The binder, an antibody Fv, covers a mostly helical face of an RST domain-containing protein from Pentapetalae, where charged side chains lie among prolines, methionines and aromatic rings. Nothing here is measured: all structures and effects come from a model's predictions.

Target sequence: MPFPTLFSAISREVPPCDMKQVHMHYEQFRAKRLSRGDFVKKLRQIVGDTLLRSTLTELQCKVLFSYQISFLV

Starting design: VH: EVQLQQSGTVLARPGASVKMSCEASGYDDNDVEVHWVKQRPGQGLEWIGAIDLENDETSYIQKFKGKAKLTAVTSTTSVYMELSSLTNEDSAVYYCTLVYIGTVTYYWGQGTLVTVSA VL: EIVLTQSPVTLSVTPGDSVSLSCRASRDVSFLLHWFQQTSHESPRLLIKYADTLESGIPSRFSGSGSGTDFTLSINSVETEDFGMYFCQQTQSSLHTFGGGTKLEIK

The prefixes H: and L: mark the binder's heavy and light chains, each numbered sequentially, and unprefixed residues belong to the target. Each round mutates the parent, the best design so far.

## Round 1: H:Asp28 and L:Phe31

With leucine in place of H:Asp28 and tryptophan in place of L:Phe31, the predicted interface is far worse than the parent's. In the parent, H:Asp28 (CDR-H1) forms a salt bridge with Lys32, and L:Phe31 (CDR-L1) rests against Pro16, Met19, Lys20 and His23. The variant cannot be placed reliably, and either the lost charge or the larger ring could be responsible.

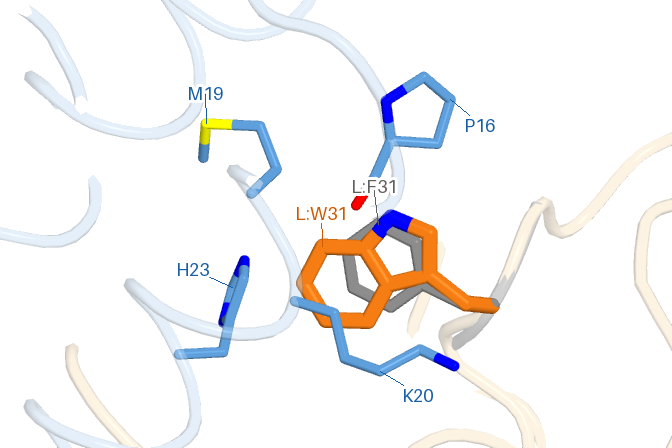
Tryptophan in place of L:Phe31, overlaid on the parent's pose near Pro16, Met19, Lys20 and His23, with the old side chain gray, the new one orange and target residues blue. Throughout, dashed lines are the polar contacts of just the one model drawn; the description keeps to bonds found in a majority of the models.

## Round 2: L:Asp52

The variant with arginine in place of L:Asp52 is predicted to be the weaker binder. This CDR-L2 aspartate pairs with Lys20, so the mutation probably turns attraction into repulsion, though no dependable pose emerges to show it.

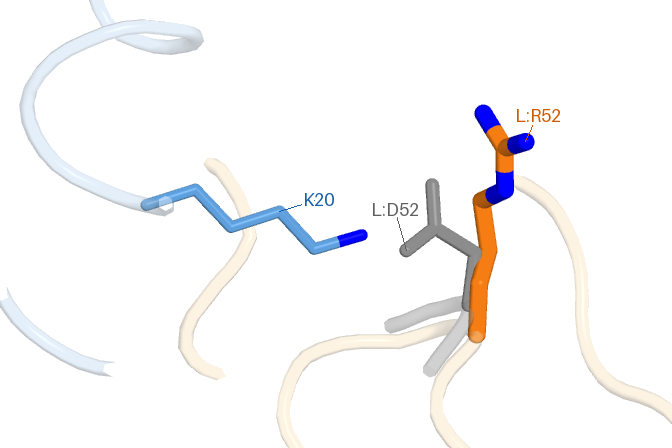
Arginine in place of L:Asp52, beside Lys20.

## Round 3: H:Tyr100 and H:Thr103

Glutamine in place of H:Tyr100, with lysine in place of H:Thr103, greatly reduces predicted binding. Both CDR-H3 residues lean on Arg30 in the parent, and the threonine also meets Tyr26 and Glu27. The variant's position is uncertain; losing a ring and adding positive charge near Arg30 are both plausible costs.

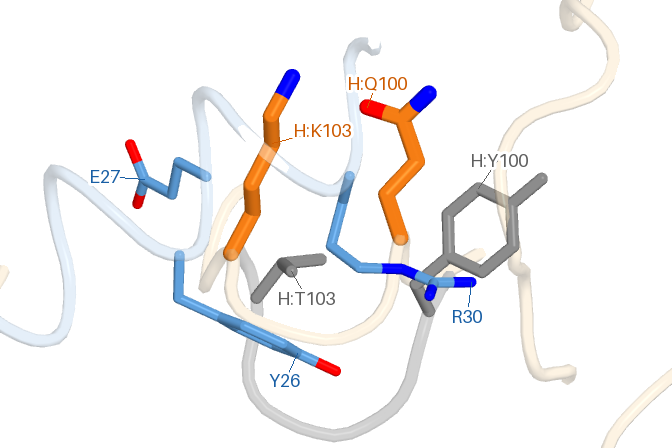
Glutamine in place of H:Tyr100 and lysine in place of H:Thr103, with Tyr26, Glu27 and Arg30.

## Round 4: H:Asp29 and H:Thr103

With glutamate in place of H:Asp29 and serine in place of H:Thr103, computed affinity holds about steady. The CDR-H1 salt bridge from H:Asp29 to Arg30 disappears, and serine trades threonine's packing for a hydrogen bond to Glu27. H:Tyr106 replaces H:Thr105 as a partner of Glu27, and the H:Ile101 backbone bonds to Tyr26. Gains and losses seem to cancel, and the parent stays.

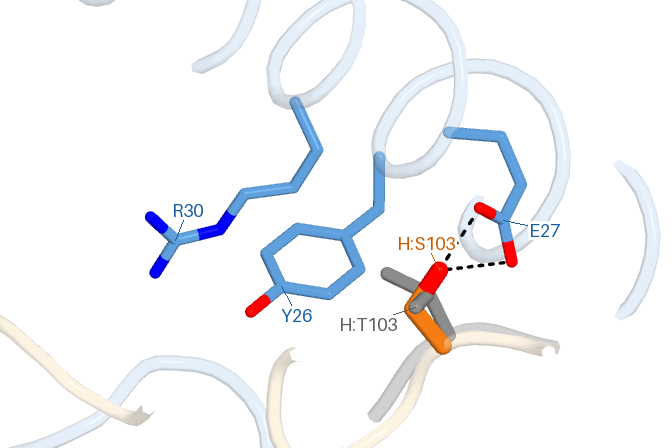
Serine in place of H:Thr103, with Tyr26, Glu27 and Arg30.

## Round 5: H:Asp29 and L:Tyr50

With serine in place of both H:Asp29 and L:Tyr50, affinity is estimated to be far below the parent's, and no clear pose is found. L:Tyr50 (CDR-L2) normally lies across Lys20, His23, Met24 and Glu27, hydrogen bonding to the last. Since round 4 tolerates losing the H:Asp29 salt bridge, the missing ring is the likelier cause, though it is not isolated.

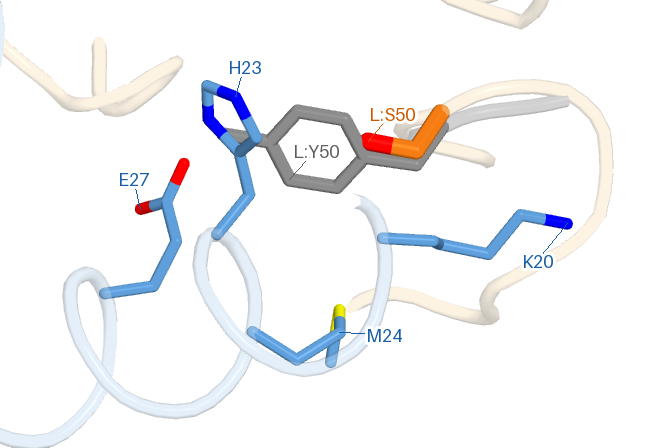
Serine in place of L:Tyr50, overlaid on the parent's pose with Lys20, His23, Met24 and Glu27.

## Round 6: H:Asp31 and H:Ile101

Alanine in place of H:Asp31 and leucine in place of H:Ile101 reinforce the modelled interaction. The CDR-H1 aspartate lies against Pro2, whereas alanine only grazes Arg30. Isoleucine touches just Pro4, while leucine covers both prolines and adds a backbone hydrogen bond to Tyr26. H:Tyr106 again takes over from H:Thr105 at Glu27. A hydrocarbon side chain plausibly suits proline rings better than a carboxylate, but the two effects cannot be separated. Both mutations carry forward.

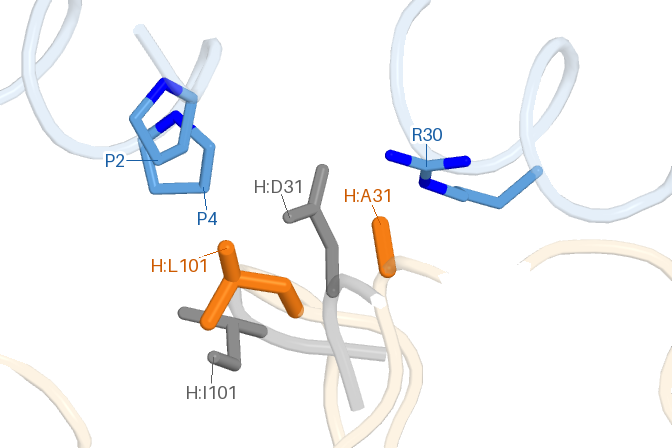
Alanine in place of H:Asp31 and leucine in place of H:Ile101, with Pro2, Pro4 and Arg30.

## Round 7: H:Gly102

Serine in place of H:Gly102 gives a predicted interface far worse than the parent's. This CDR-H3 glycine brushes Pro4, His23, Tyr26 and Glu27. The variant has no trustworthy pose, but even a small side chain may crowd this spot or disfavor the loop's backbone shape.

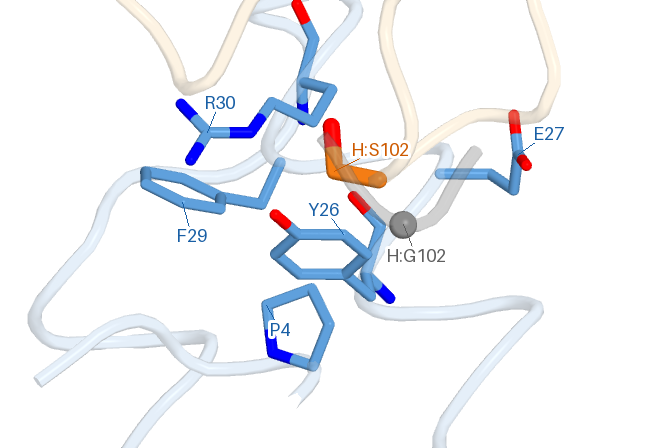
Serine in place of H:Gly102, overlaid on the parent's pose with Pro4, Tyr26, Glu27, Phe29 and Arg30.

## Round 8: H:Thr103 and L:Tyr50

The variant with isoleucine in place of H:Thr103 and serine in place of L:Tyr50 is expected to be much the weaker binder. Both original residues flank Glu27, and the new contacts cannot be read with confidence. The serine is shared with round 5, which casts more suspicion on it and leaves isoleucine's own effect unknown.

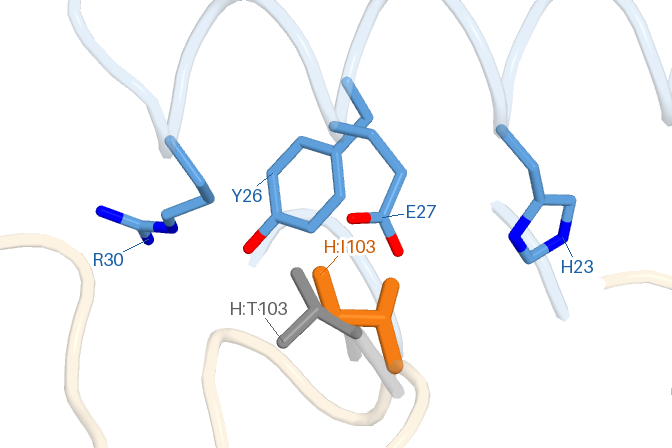
Isoleucine in place of H:Thr103, overlaid on the parent's pose with His23, Tyr26, Glu27 and Arg30.

## Round 9: H:Tyr106

Histidine in place of H:Tyr106 improves predicted binding. The smaller CDR-H3 ring keeps the hydrogen bond to Glu27 but gives up packing there. H:Asp28 replaces H:Asp29 in pairing with Arg30. Backbone hydrogen bonds form from H:Asn30 to Arg30 and from H:Gly102 to His23, while that from H:Leu101 to Tyr26 goes. The benefit may come from this resettling of the loops, and the variant becomes the parent.

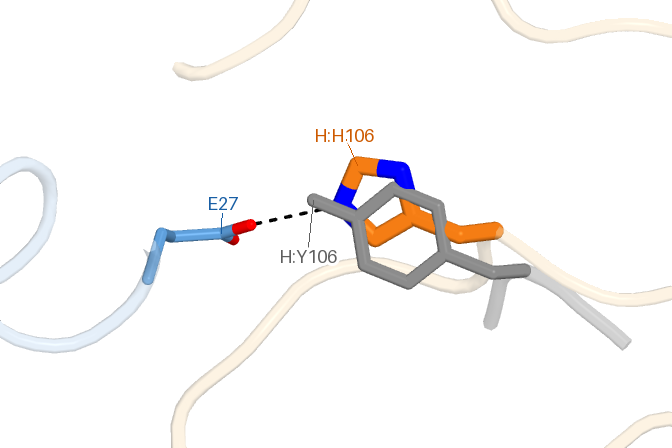
Histidine in place of H:Tyr106, beside Glu27.

## Round 10: H:Val104 and H:Thr105

With threonine in place of H:Val104 and isoleucine in place of H:Thr105, both in CDR-H3, computed affinity rises. Threonine keeps valine's backbone hydrogen bond to Glu27 and adds another, as its hydroxyl allows. H:Thr105 has no lasting contact in the parent, whereas isoleucine nestles against Glu27, Arg30 and Ala31. These gains apparently outweigh losing the bond from H:His106 to Glu27, and the pair carries forward together.

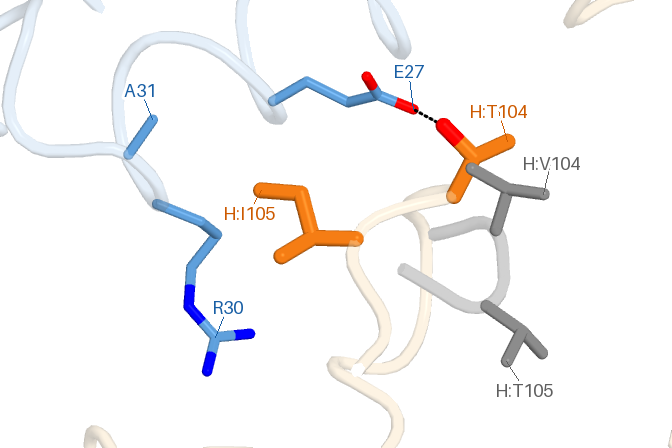
Threonine in place of H:Val104 and isoleucine in place of H:Thr105, with the old binder overlaid on the new pose near Glu27, Arg30 and Ala31.

## Round 11: L:Tyr50

With arginine in place of L:Tyr50, estimated affinity is far lower than the parent's. Arginine forms a salt bridge with Glu27 and meets Lys20 through packing and a backbone hydrogen bond. However, the ring's contacts with His23 and Met24 vanish, and L:Lys49 and L:Thr53 also leave Met24. A new charge pair seems a poor substitute for that broad packing.

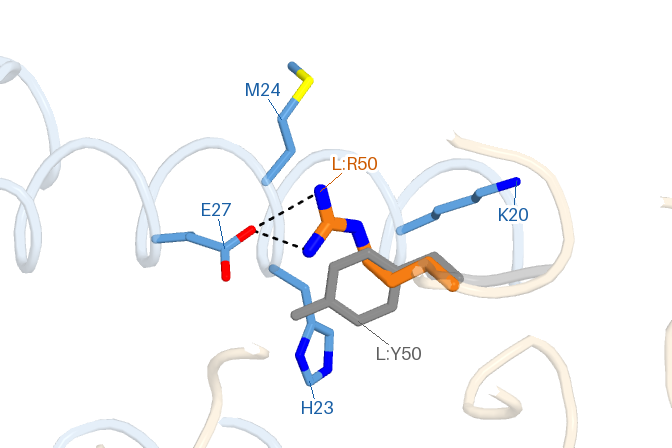
Arginine in place of L:Tyr50, with Lys20, His23, Met24 and Glu27.

## Round 12: L:Thr53

Valine in place of L:Thr53 leaves the modelled interaction essentially undisturbed. The similarly shaped valine keeps this CDR-L2 position against Met24 but loses the hydrogen bond to Lys20, for which a new backbone bond from L:Tyr50 may compensate. The parent stays.

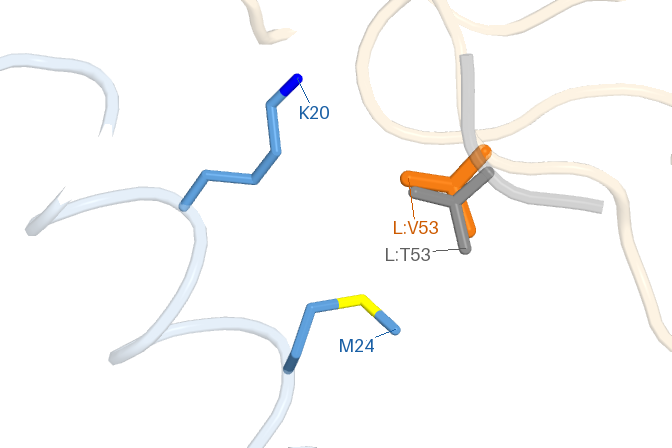
Valine in place of L:Thr53, with Lys20 and Met24.

## Round 13: H:Thr103

With lysine in place of H:Thr103, now alone, the predicted interface is far worse, and the pose is unresolved. Threonine fits among Tyr26, Glu27 and Arg30, where a long, positive side chain may be crowded or repelled by the arginine. This could account for round 3, without showing that the glutamine there is harmless.

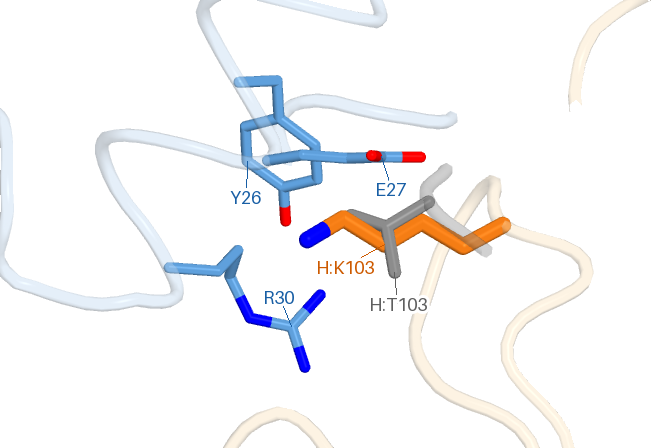
Lysine in place of H:Thr103, with Tyr26, Glu27 and Arg30.

## Round 14: H:Gly102 and H:Ile105

The variant with phenylalanine in place of H:Gly102 and threonine in place of H:Ile105 is predicted to bind far more weakly, with no settled pose. The glycine's backbone bond to His23 and the isoleucine's packing are both at stake. Earlier parents accommodate threonine at H:105, and round 7 suggests little room at H:102, so phenylalanine is the stronger suspect.

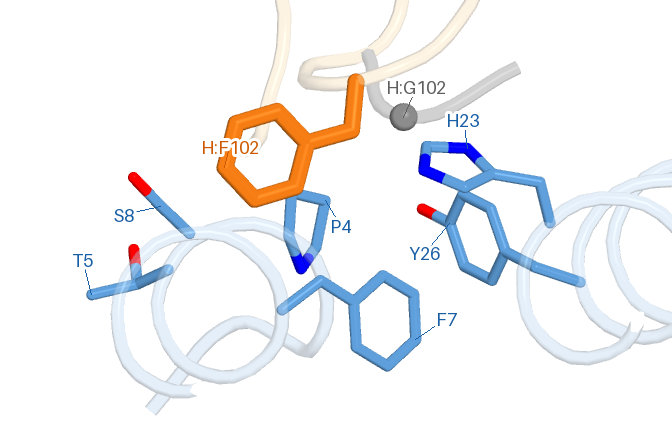
Phenylalanine in place of H:Gly102, with Pro4, Thr5, Phe7, Ser8, His23 and Tyr26.

## Round 15: H:Tyr100

Phenylalanine in place of H:Tyr100 does essentially nothing to predicted binding. Either ring lies against Arg30, so the hydroxyl appears dispensable. Salt bridges form from H:Asp28 to Lys32 and from H:Asp29 to Arg30, while the backbone bonds of H:Asn30 and H:Gly102 lapse. The parent stays.

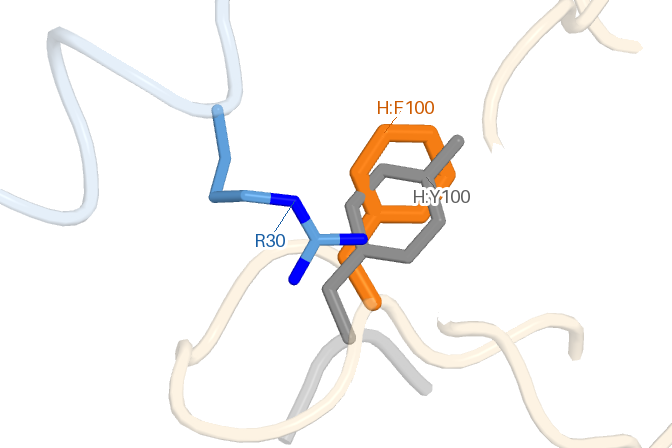
Phenylalanine in place of H:Tyr100, beside Arg30.

## What the predictions favor

The best design is that of round 10, carrying H:Ala31, H:Leu101, H:Thr104, H:Ile105 and H:His106. Its interface is confidently modelled, and its predicted binding is far better than the start's.

Final design: VH: EVQLQQSGTVLARPGASVKMSCEASGYDDNAVEVHWVKQRPGQGLEWIGAIDLENDETSYIQKFKGKAKLTAVTSTTSVYMELSSLTNEDSAVYYCTLVYLGTTIHYWGQGTLVTVSA VL: EIVLTQSPVTLSVTPGDSVSLSCRASRDVSFLLHWFQQTSHESPRLLIKYADTLESGIPSRFSGSGSGTDFTLSINSVETEDFGMYFCQQTQSSLHTFGGGTKLEIK

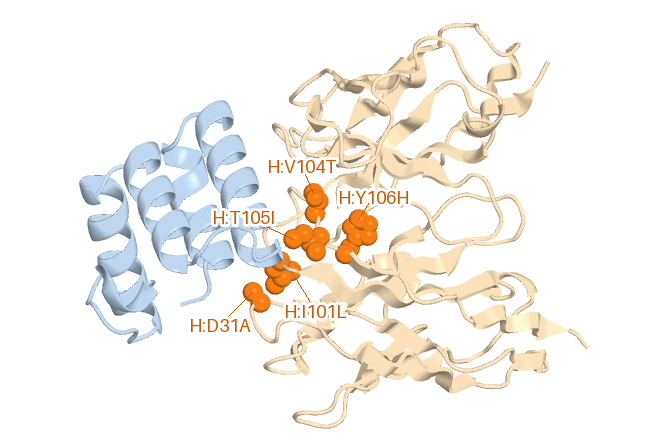
The final complex, with the target pale blue, the binder pale orange and side chains that differ from the start as orange spheres.

In the heavy chain, the predictions favor surrounding Glu27 and Arg30 with an aromatic ring at H:100, a small hydroxyl side chain at H:103, and a hydrogen bond donor at H:104 together with a hydrophobic residue at H:105. Histidine is preferred to tyrosine at H:106, and glycine belongs at H:102. Nonpolar H:Ala31 and H:Leu101, tested only as a pair, cover Pro4, while the CDR-H1 aspartates vary in how they meet Arg30 and Lys32.

In the light chain, they favor L:Tyr50 spanning Lys20, His23, Met24 and Glu27, an acidic L:52 facing Lys20, and threonine or valine at L:53 against Met24. L:Phe31 covers the patch around Pro16 and Met19, though it is never varied alone. The changes to avoid are a side chain at H:102, loss of the L:50 ring, and positive charge at L:52 or H:103.